User: What chemical problem does this site on the nucleotidyltransferase pose for a 72-residue minibinder?

Target: MPEKSPVLYLEDILDSIEKIQKYLGDSSFDEFLENEMLIDAVIRNLEVIGEAAGHIAPEIRVKYPEIEWKKIVGLRNILIHDYSGIDLDIVWDVIKYRLNPLETNVRQVLKEEKSHEG

Starting binder: MTIEELIAKLKELRKAGLREEGIAVVEENKDDFKEELEALLEAEDPDDEETLKANRLILYYWVFEDDEEEEQ

In silico complex, binder last:
Amino acid sequence: MPEKSPVLYLEDILDSIEKIQKYLGDSSFDEFLENEMLIDAVIRNLEVIGEAAGHIAPEIRVKYPEIEWKKIVGLRNILIHDYSGIDLDIVWDVIKYRLNPLETNVRQVLKEEKSHEG
Amino acid sequence: MTIEELIAKLKELRKAGLREEGIAVVEENKDDFKEELEALLEAEDPDDEETLKANRLILYYWVFEDDEEEEQ
């Protein structure tokens, strides 16, 4: 098998970011906290993001240090294994302040990786 | 200061809205735990309690990163 291309994993990351943003819309933090279905949907997509990031080879991840690989994978690990220790305040801050820069960076990385597949 | 104590302090500062203080605390302590955090996060053992604690600290670091400051 040739080395696994990161393209499918990067597309999974982008798709999940877009889903989170769509689900949240203009929700406030208070509205988010009161909507269990929304919380579950957001958390599931954060888990997908972290899992996909964890499948990208370290050799590729080192090429793109602008992406917070360890933080993304670490968030997923907390959500899966220690969700009772996670503060929804932190989840909200990640959503509000970190997903847009992440999306921009992942789109750029995807462009570069697709051009190399050509 | 232990990793648990640092997490508790950052959580308190976040709740109080004291962002500048949180940024300062992160910068003051970042190097003290750098090697330990890197080792724990490289192992990627999600069931290990110390690894989960390291992941929580890294998330609080992320919350307090100064992404708007363009000093230079």
């Amino acid at each position: 098998m040739p080395e696994k291309s990161p393209v499918l994993y990067l597309e999974d990351i982008l798709d999940s970011i877009e889903k989170i943003q769509k689900y949240l819309g203009d929700s406030s933090f208070d509205e988010f906290l009161e909507n269990e279905m929304l919380i579950d949907a957001v958390i599931r997509n954060l888990e997908v993001i972290g899992e996909a990031a964890g499948h990208i080879a370290p050799e590729i991840r080192v090429k793109y240090p602008e992406i917070e690989w360890k933080k993304i994978v670490g968030l997923r690990n907390i959500l899966i294994h220690d969700y009772s220790g996670i503060d929804l305040d932190i989840v909200w801050d990640v959503i509000k302040y970190r997903l847009n820069p992440l999306e921009t960076n992942v789109r750029q990385v995807l462009k570069e990786e697709k051009s190399h597949e050509g | 200061m232990t990793i648990e104590e640092l997490i508790a302090k950052l959580k308190e500062l976040r709740k109080a809205g004291l962002r500048e203080e949180g940024i300062a605390v992160v910068e003051e302590n970042k190097d003290d735990f750098k090697e330990e955090l890197e080792a724990l996060l490289e192992a990627e053992d999600p069931d290990d309690e110390e690894t989960l604690k390291a992941n929580r600290l890294i998330l609080y670091y992320w919350v307090f990163e100064d992404d708007e400051e363009e000093e230079q």

Advisor: The mostly helical site mixes greasy and charged side chains. The target's L75, I78, I90 and V94 lie among basic K70, K71 and R98 and acidic E68, D82, D87, D89 and D93, so a binder must cover hydrocarbon without stranding charges. Every structure and binding outcome here is computed, with nothing measured.

User: What does D48E+I58L+L59V do to the binder?

Advisor: Predicted binding is improved, and this becomes the working design. All three sit in helix 3. The smaller V59 keeps leucine's contacts with the target's L75, I78 and I90, L58 only grazes target K70 and K71, and position 48 still has no steady partner. Binder W62 also gains target I72. The helix may settle better, but no single mutation can be credited.

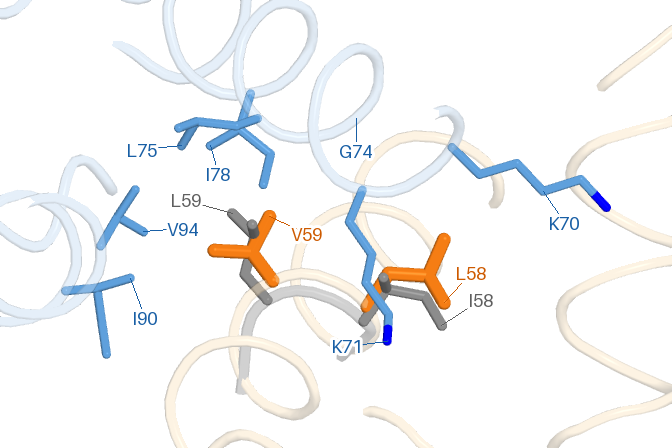
L59V and I58L are shown with target K70, K71, L75, I78 and I90, with old side chains gray, new ones orange and target residues blue. Throughout, dashed lines are the polar contacts of just the one model drawn; the text counts only contacts that most of the models share.

User: What about N55V+E65H+Q72K?

Advisor: It is a poorer predicted binder, with no reliable pose, and is dropped. N55 in helix 3 lies against the target's G74 and I78, loop residue E65 pairs with target K71, and the binder's Q72 has no steady partner. Branched valine may fit badly beside the glycine, or the lost salt bridge may matter.

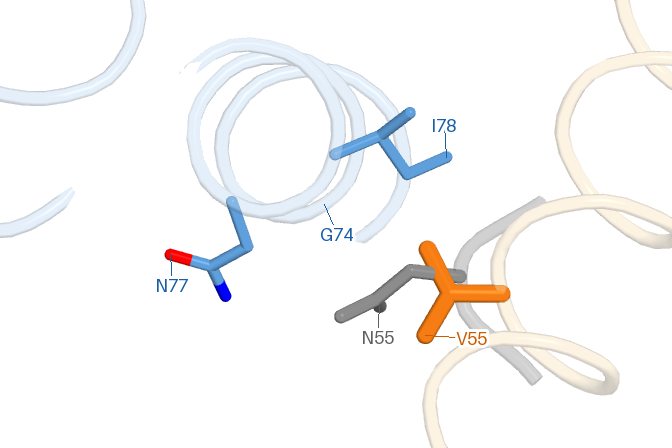
N55V is shown with target G74, N77 and I78.

User: And K11A+K15M+W62Y?

Advisor: This is expected to hurt greatly, and the binder cannot be placed with confidence. Helix 1 gives up lysines near the target's D87 and D89. W62 in helix 3 spans target E68, K71, I72, V94 and R98, a surface that the smaller tyrosine probably covers less well, though the lysines could also contribute.

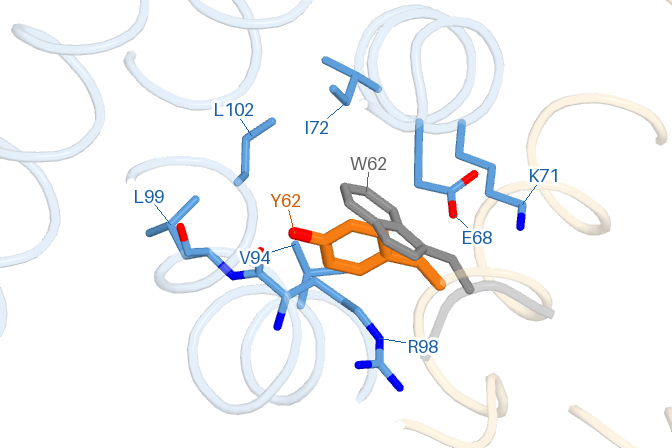
W62Y, laid onto the earlier design's pose, is shown with target E68, K71, I72, V94 and R98.

User: What happens with R14Q alone?

Advisor: Predicted binding is essentially unchanged, so the working design stays. In helix 1, arginine's salt bridge to target D93 gives way to glutamine's hydrogen bonds with D93 and the D89 backbone, while binder K15 pairs with D89. These contacts apparently make up for the lost charge.

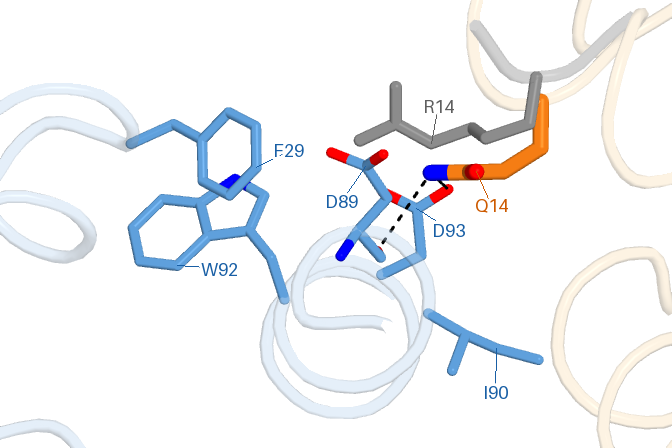
R14Q is shown with target D89, I90 and D93.

User: How does R14Y+E38Y+R56L fare?

Advisor: It is computed to be unfavorable and is set aside, without a dependable pose. R14 and R56, the latter in helix 3, form salt bridges with the target's D93 and D82, while E38 in helix 2 has no steady contact. Replacing both arginines with bulky uncharged groups may leave those aspartates poorly partnered.

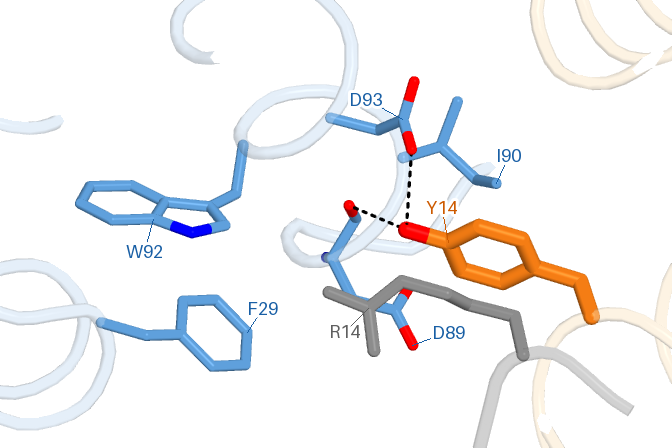
R14Y is shown with target D89, I90 and D93.

User: What does R19Y+Y60T+E65N do?

Advisor: Predicted binding is sharply reduced, and no clear arrangement emerges. In the working design, R19 of helix 2 rests on target Y97, Y60 of helix 3 covers target I90 and hydrogen-bonds to D87, and E65 pairs with target K71. Any of these losses could outweigh removing R19's charge from beside target R98.

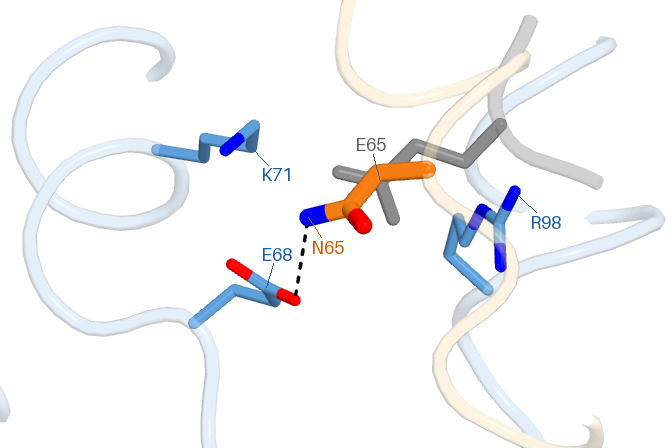
E65N is shown with target E68, K71 and R98.

User: And D67T by itself?

Advisor: It is predicted to be harmless, but brings no gain and is not kept. The loop aspartate's salt bridge with target R98 becomes a glancing threonine contact. That pairing seems to be worth little, as is common for charges exposed to water.

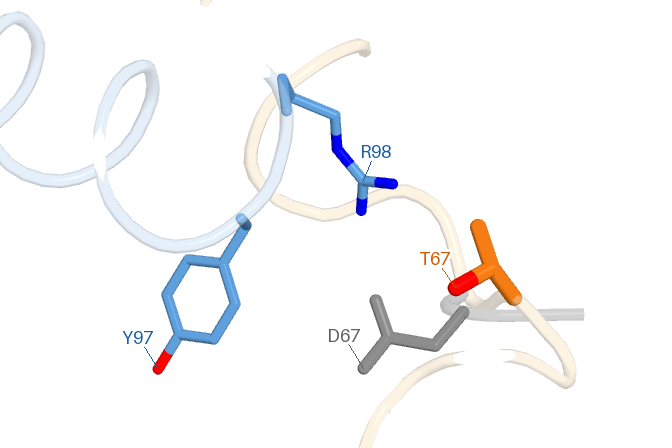
D67T is shown with target Y97 and R98.

User: What about R14F+L58E+W62S?

Advisor: This is a far poorer predicted binder, whose position is unresolved. Phenylalanine cannot replace R14's polar bond to target D93, and serine removes the broad ring lying against target K71, I72 and V94. Glutamate at 58 might suit the target's nearby K70 and K71, but any benefit is hidden.

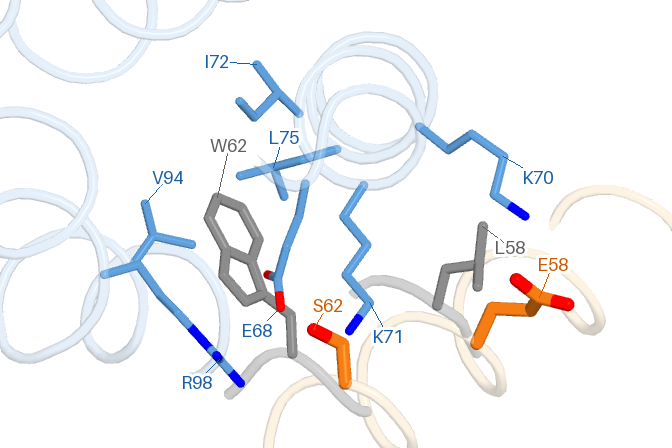
W62S and L58E are shown with target K70, K71, I72, V94 and R98.

User: How does L58F do alone?

Advisor: It is expected to hurt, and leucine stays. L58 only brushes the target's K70 and K71, yet with phenylalanine the model finds no convincing pose. A rigid ring may be too bulky here, so a light contact need not mean spare room.

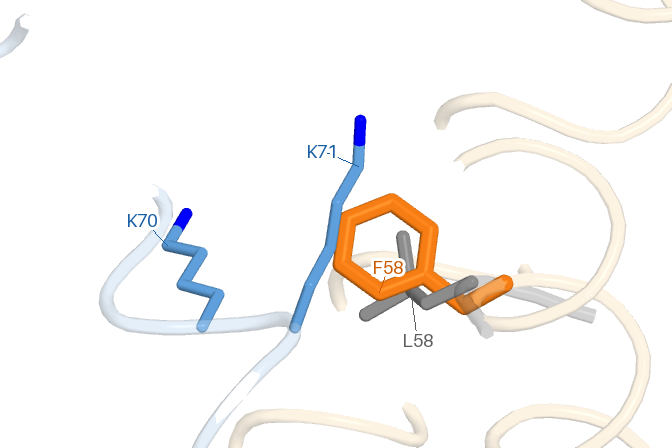
L58F is shown with target K70 and K71.

User: And Y60F?

Advisor: Predicted binding is about the same, and tyrosine is retained. Phenylalanine still covers target I90 but loses the hydrogen bond to D87, and binder R56 loses its salt bridge with target D82. Both polar contacts appear dispensable while the ring remains.

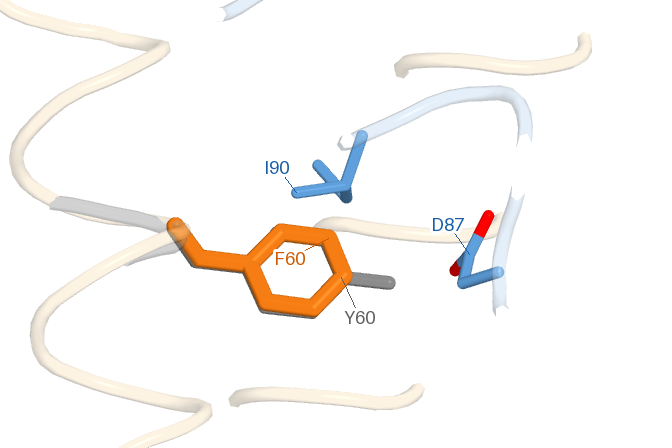
Y60F is shown with target D87 and I90.

User: What comes of Y61F+E65Q+D67T?

Advisor: The set is computed to be favorable and becomes the working design. F61 in helix 3 newly skims target K71. The loop trades its salt bridges with target K71 and R98 for light contacts, but Q65 also ends a like-charge encounter with target E68. That relief may help, although only D67T has an isolated result, and it is neutral.

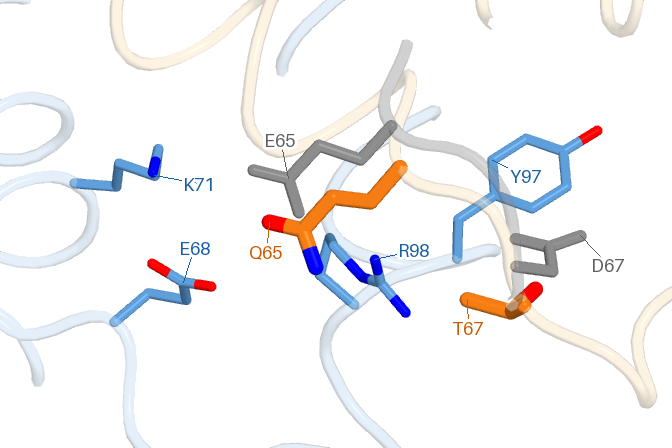
E65Q and D67T are shown with target E68, K71, Y97 and R98.

User: What about R56Q+Y60A+F61T?

Advisor: Predicted binding is reduced and the pose is uncertain, so these are discarded. Helix 3 shrinks where R56 meets target I78, Y60 meets I90 and F61 skims K71. Unlike phenylalanine, alanine at 60 leaves little to cover I90, which is one plausible cause.

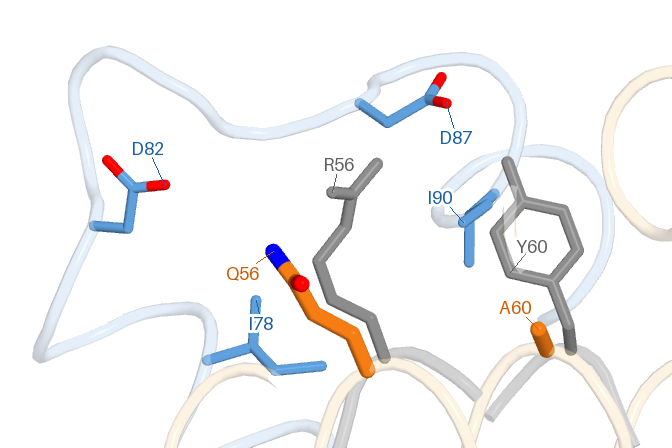
R56Q and Y60A are shown with target I78, D82, D87 and I90.

User: And K15R+A24E+V63I?

Advisor: The combination is predicted to be harmful and is not adopted. R15 loses lysine's faint contact with target D89, position 24 in helix 2 stays clear of the target, and I63 in helix 3 meets target D93 and V94 just as valine does. These contacts do not explain the decline.

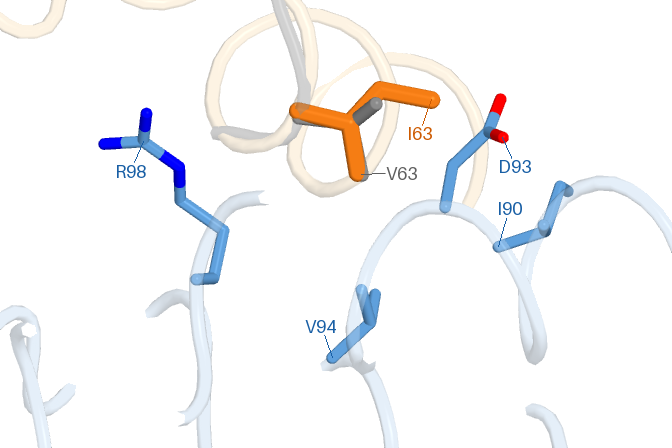
V63I is shown with target I90, D93, V94 and R98.

User: What does K11E+R14K+N55L do?

Advisor: It is expected to hurt badly, and no trustworthy complex forms in the model. E11 puts an acid where lysine approaches target D87. K14 keeps the charge but may not reproduce arginine's bonding to target D93, and L55 may crowd target G74. Their effects cannot be separated.

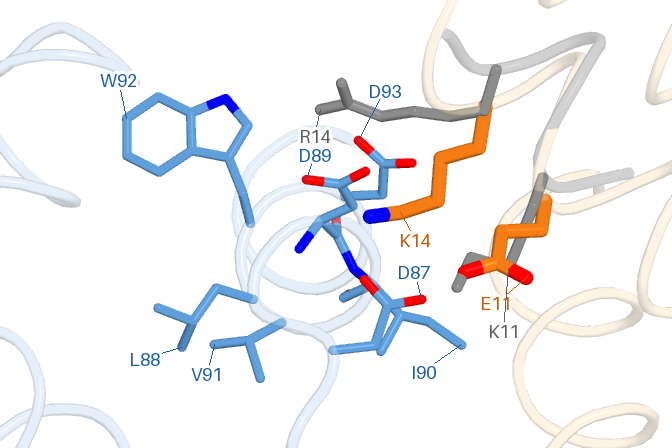
R14K and K11E, laid onto the earlier design's pose, are shown with target D87, D89 and D93.

User: How about R14Q+K30E+V63I?

Advisor: This is a better predicted binder and is carried forward. Q14 again hydrogen-bonds to target D89 and D93, and I63 keeps valine's partners. In helix 2, K30 has no steady contact, whereas E30 pairs with target K71. Binder W62 also gains target L75. Since R14Q alone is neutral and V63I also appears in a losing set, K30E is a plausible but unproven source of the gain.

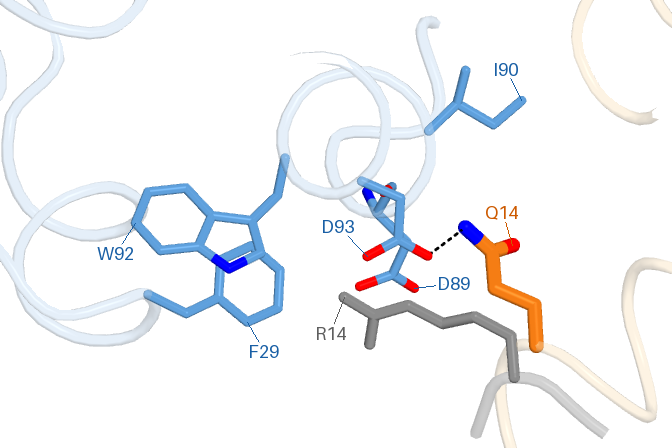
R14Q is shown with target D89, I90 and D93.

User: What happens with R19S+N55S+W62L?

Advisor: It is computed to be strongly unfavorable, leaving the binder's placement in doubt. The serines shorten side chains that touch target Y97 and G74. Leucine is hydrophobic but probably cannot match tryptophan's reach across target K71, I72, L75 and V94. Each replacement of W62 so far accompanies a large loss, always alongside other mutations.

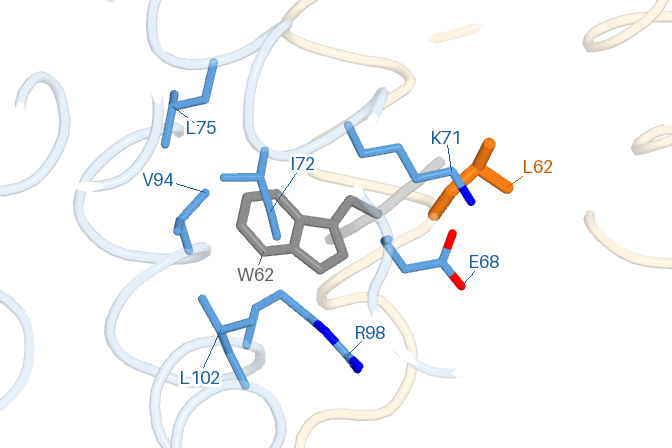
W62L, laid onto the earlier design's pose, is shown with target K71, I72, L75 and V94.

User: And L52F+Y60D+Q65P?

Advisor: Predicted binding is greatly reduced, with no credible pose. L52 in helix 3 fits against target I78 and D82, where a ring may be too large. D60 brings charge to the target's greasy I90, and proline removes Q65's hydrogen bond to target E68 while constraining the loop. Any could be responsible.

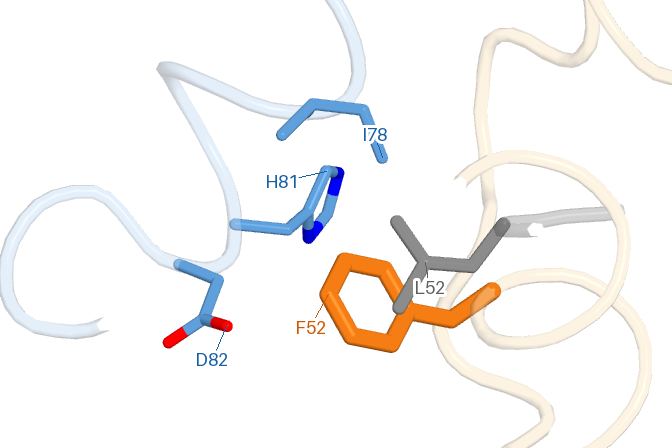
L52F is shown with target I78, H81 and D82.

User: What about N29L+E38D?

Advisor: The pair is expected to help and joins the working design. Both lie in helix 2. Position 29 has no steady target contact either way, while the shorter D38 turns a slight touch on target K70 into a salt bridge. Binder E48 also settles against target H81. Better charge placement is a reasonable inference, though L29 could act through the binder's own fold.

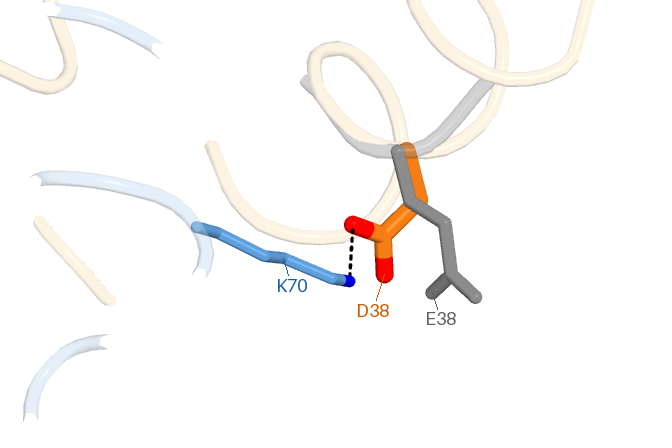
E38D is shown with target K70.

User: And D66I?

Advisor: It is predicted to be helpful and is kept. This loop position makes only marginal contact with target R98, as either aspartate or isoleucine, so the contacts do not account for the gain.

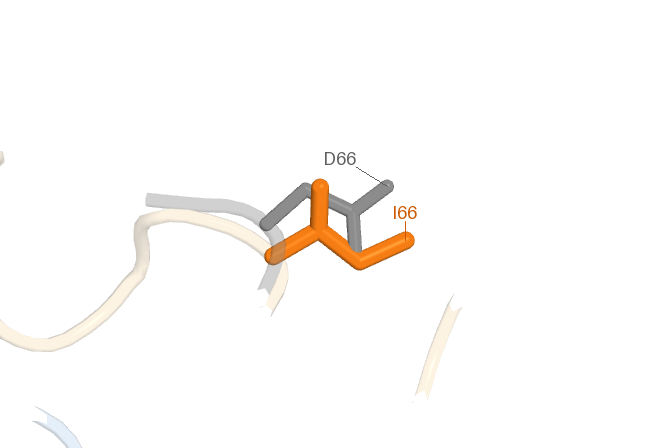
D66I is shown, with no target residue close enough to be drawn.

User: Which design is best overall?

Advisor: The one completed by D66I, a far better predicted binder than the start, with a confidently modelled interface.

Final binder: MTIEELIAKLKELQKAGLREEGIAVVEELEDDFKEELDALLEAEDPDEEETLKANRLLVYFWIFQITEEEEQ

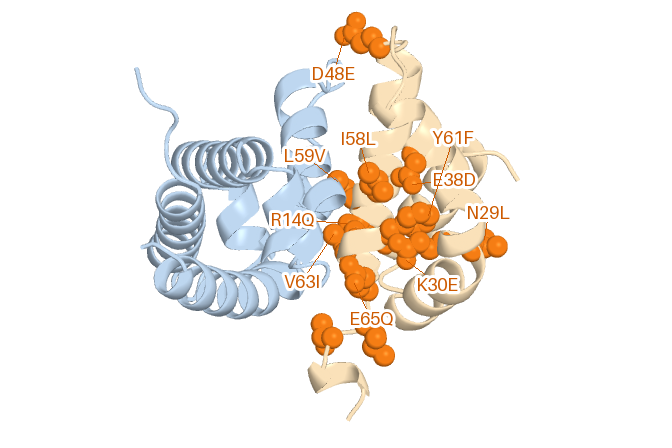
The whole final complex is shown with the target pale blue, the binder pale orange and side chains that differ from the start as orange spheres.

User: So what does this target want from a binder?

Advisor: The predictions favor a hydrophobic face on helix 3. Binder W62 makes the broadest contact, reaching target I72, L75, V94 and the neighboring charged side chains. Around it, aliphatic L52, V59 and I63 cover target I78, L75 and V94, a tyrosine or phenylalanine at 60 covers I90, and N55 lies against G74.

At the rim, they favor glutamine or arginine at 14 for target D89 and D93, acids at 30 and 38 for target K71 and K70, and a neutral, polar Q65 beside target E68. The salt bridge from binder position 67 appears optional.

The clearest single thing to avoid is phenylalanine at 58. Replacing W62 or N55, removing the ring at 60, or putting an aromatic at 14 also looks risky, though that evidence comes only from combined mutations.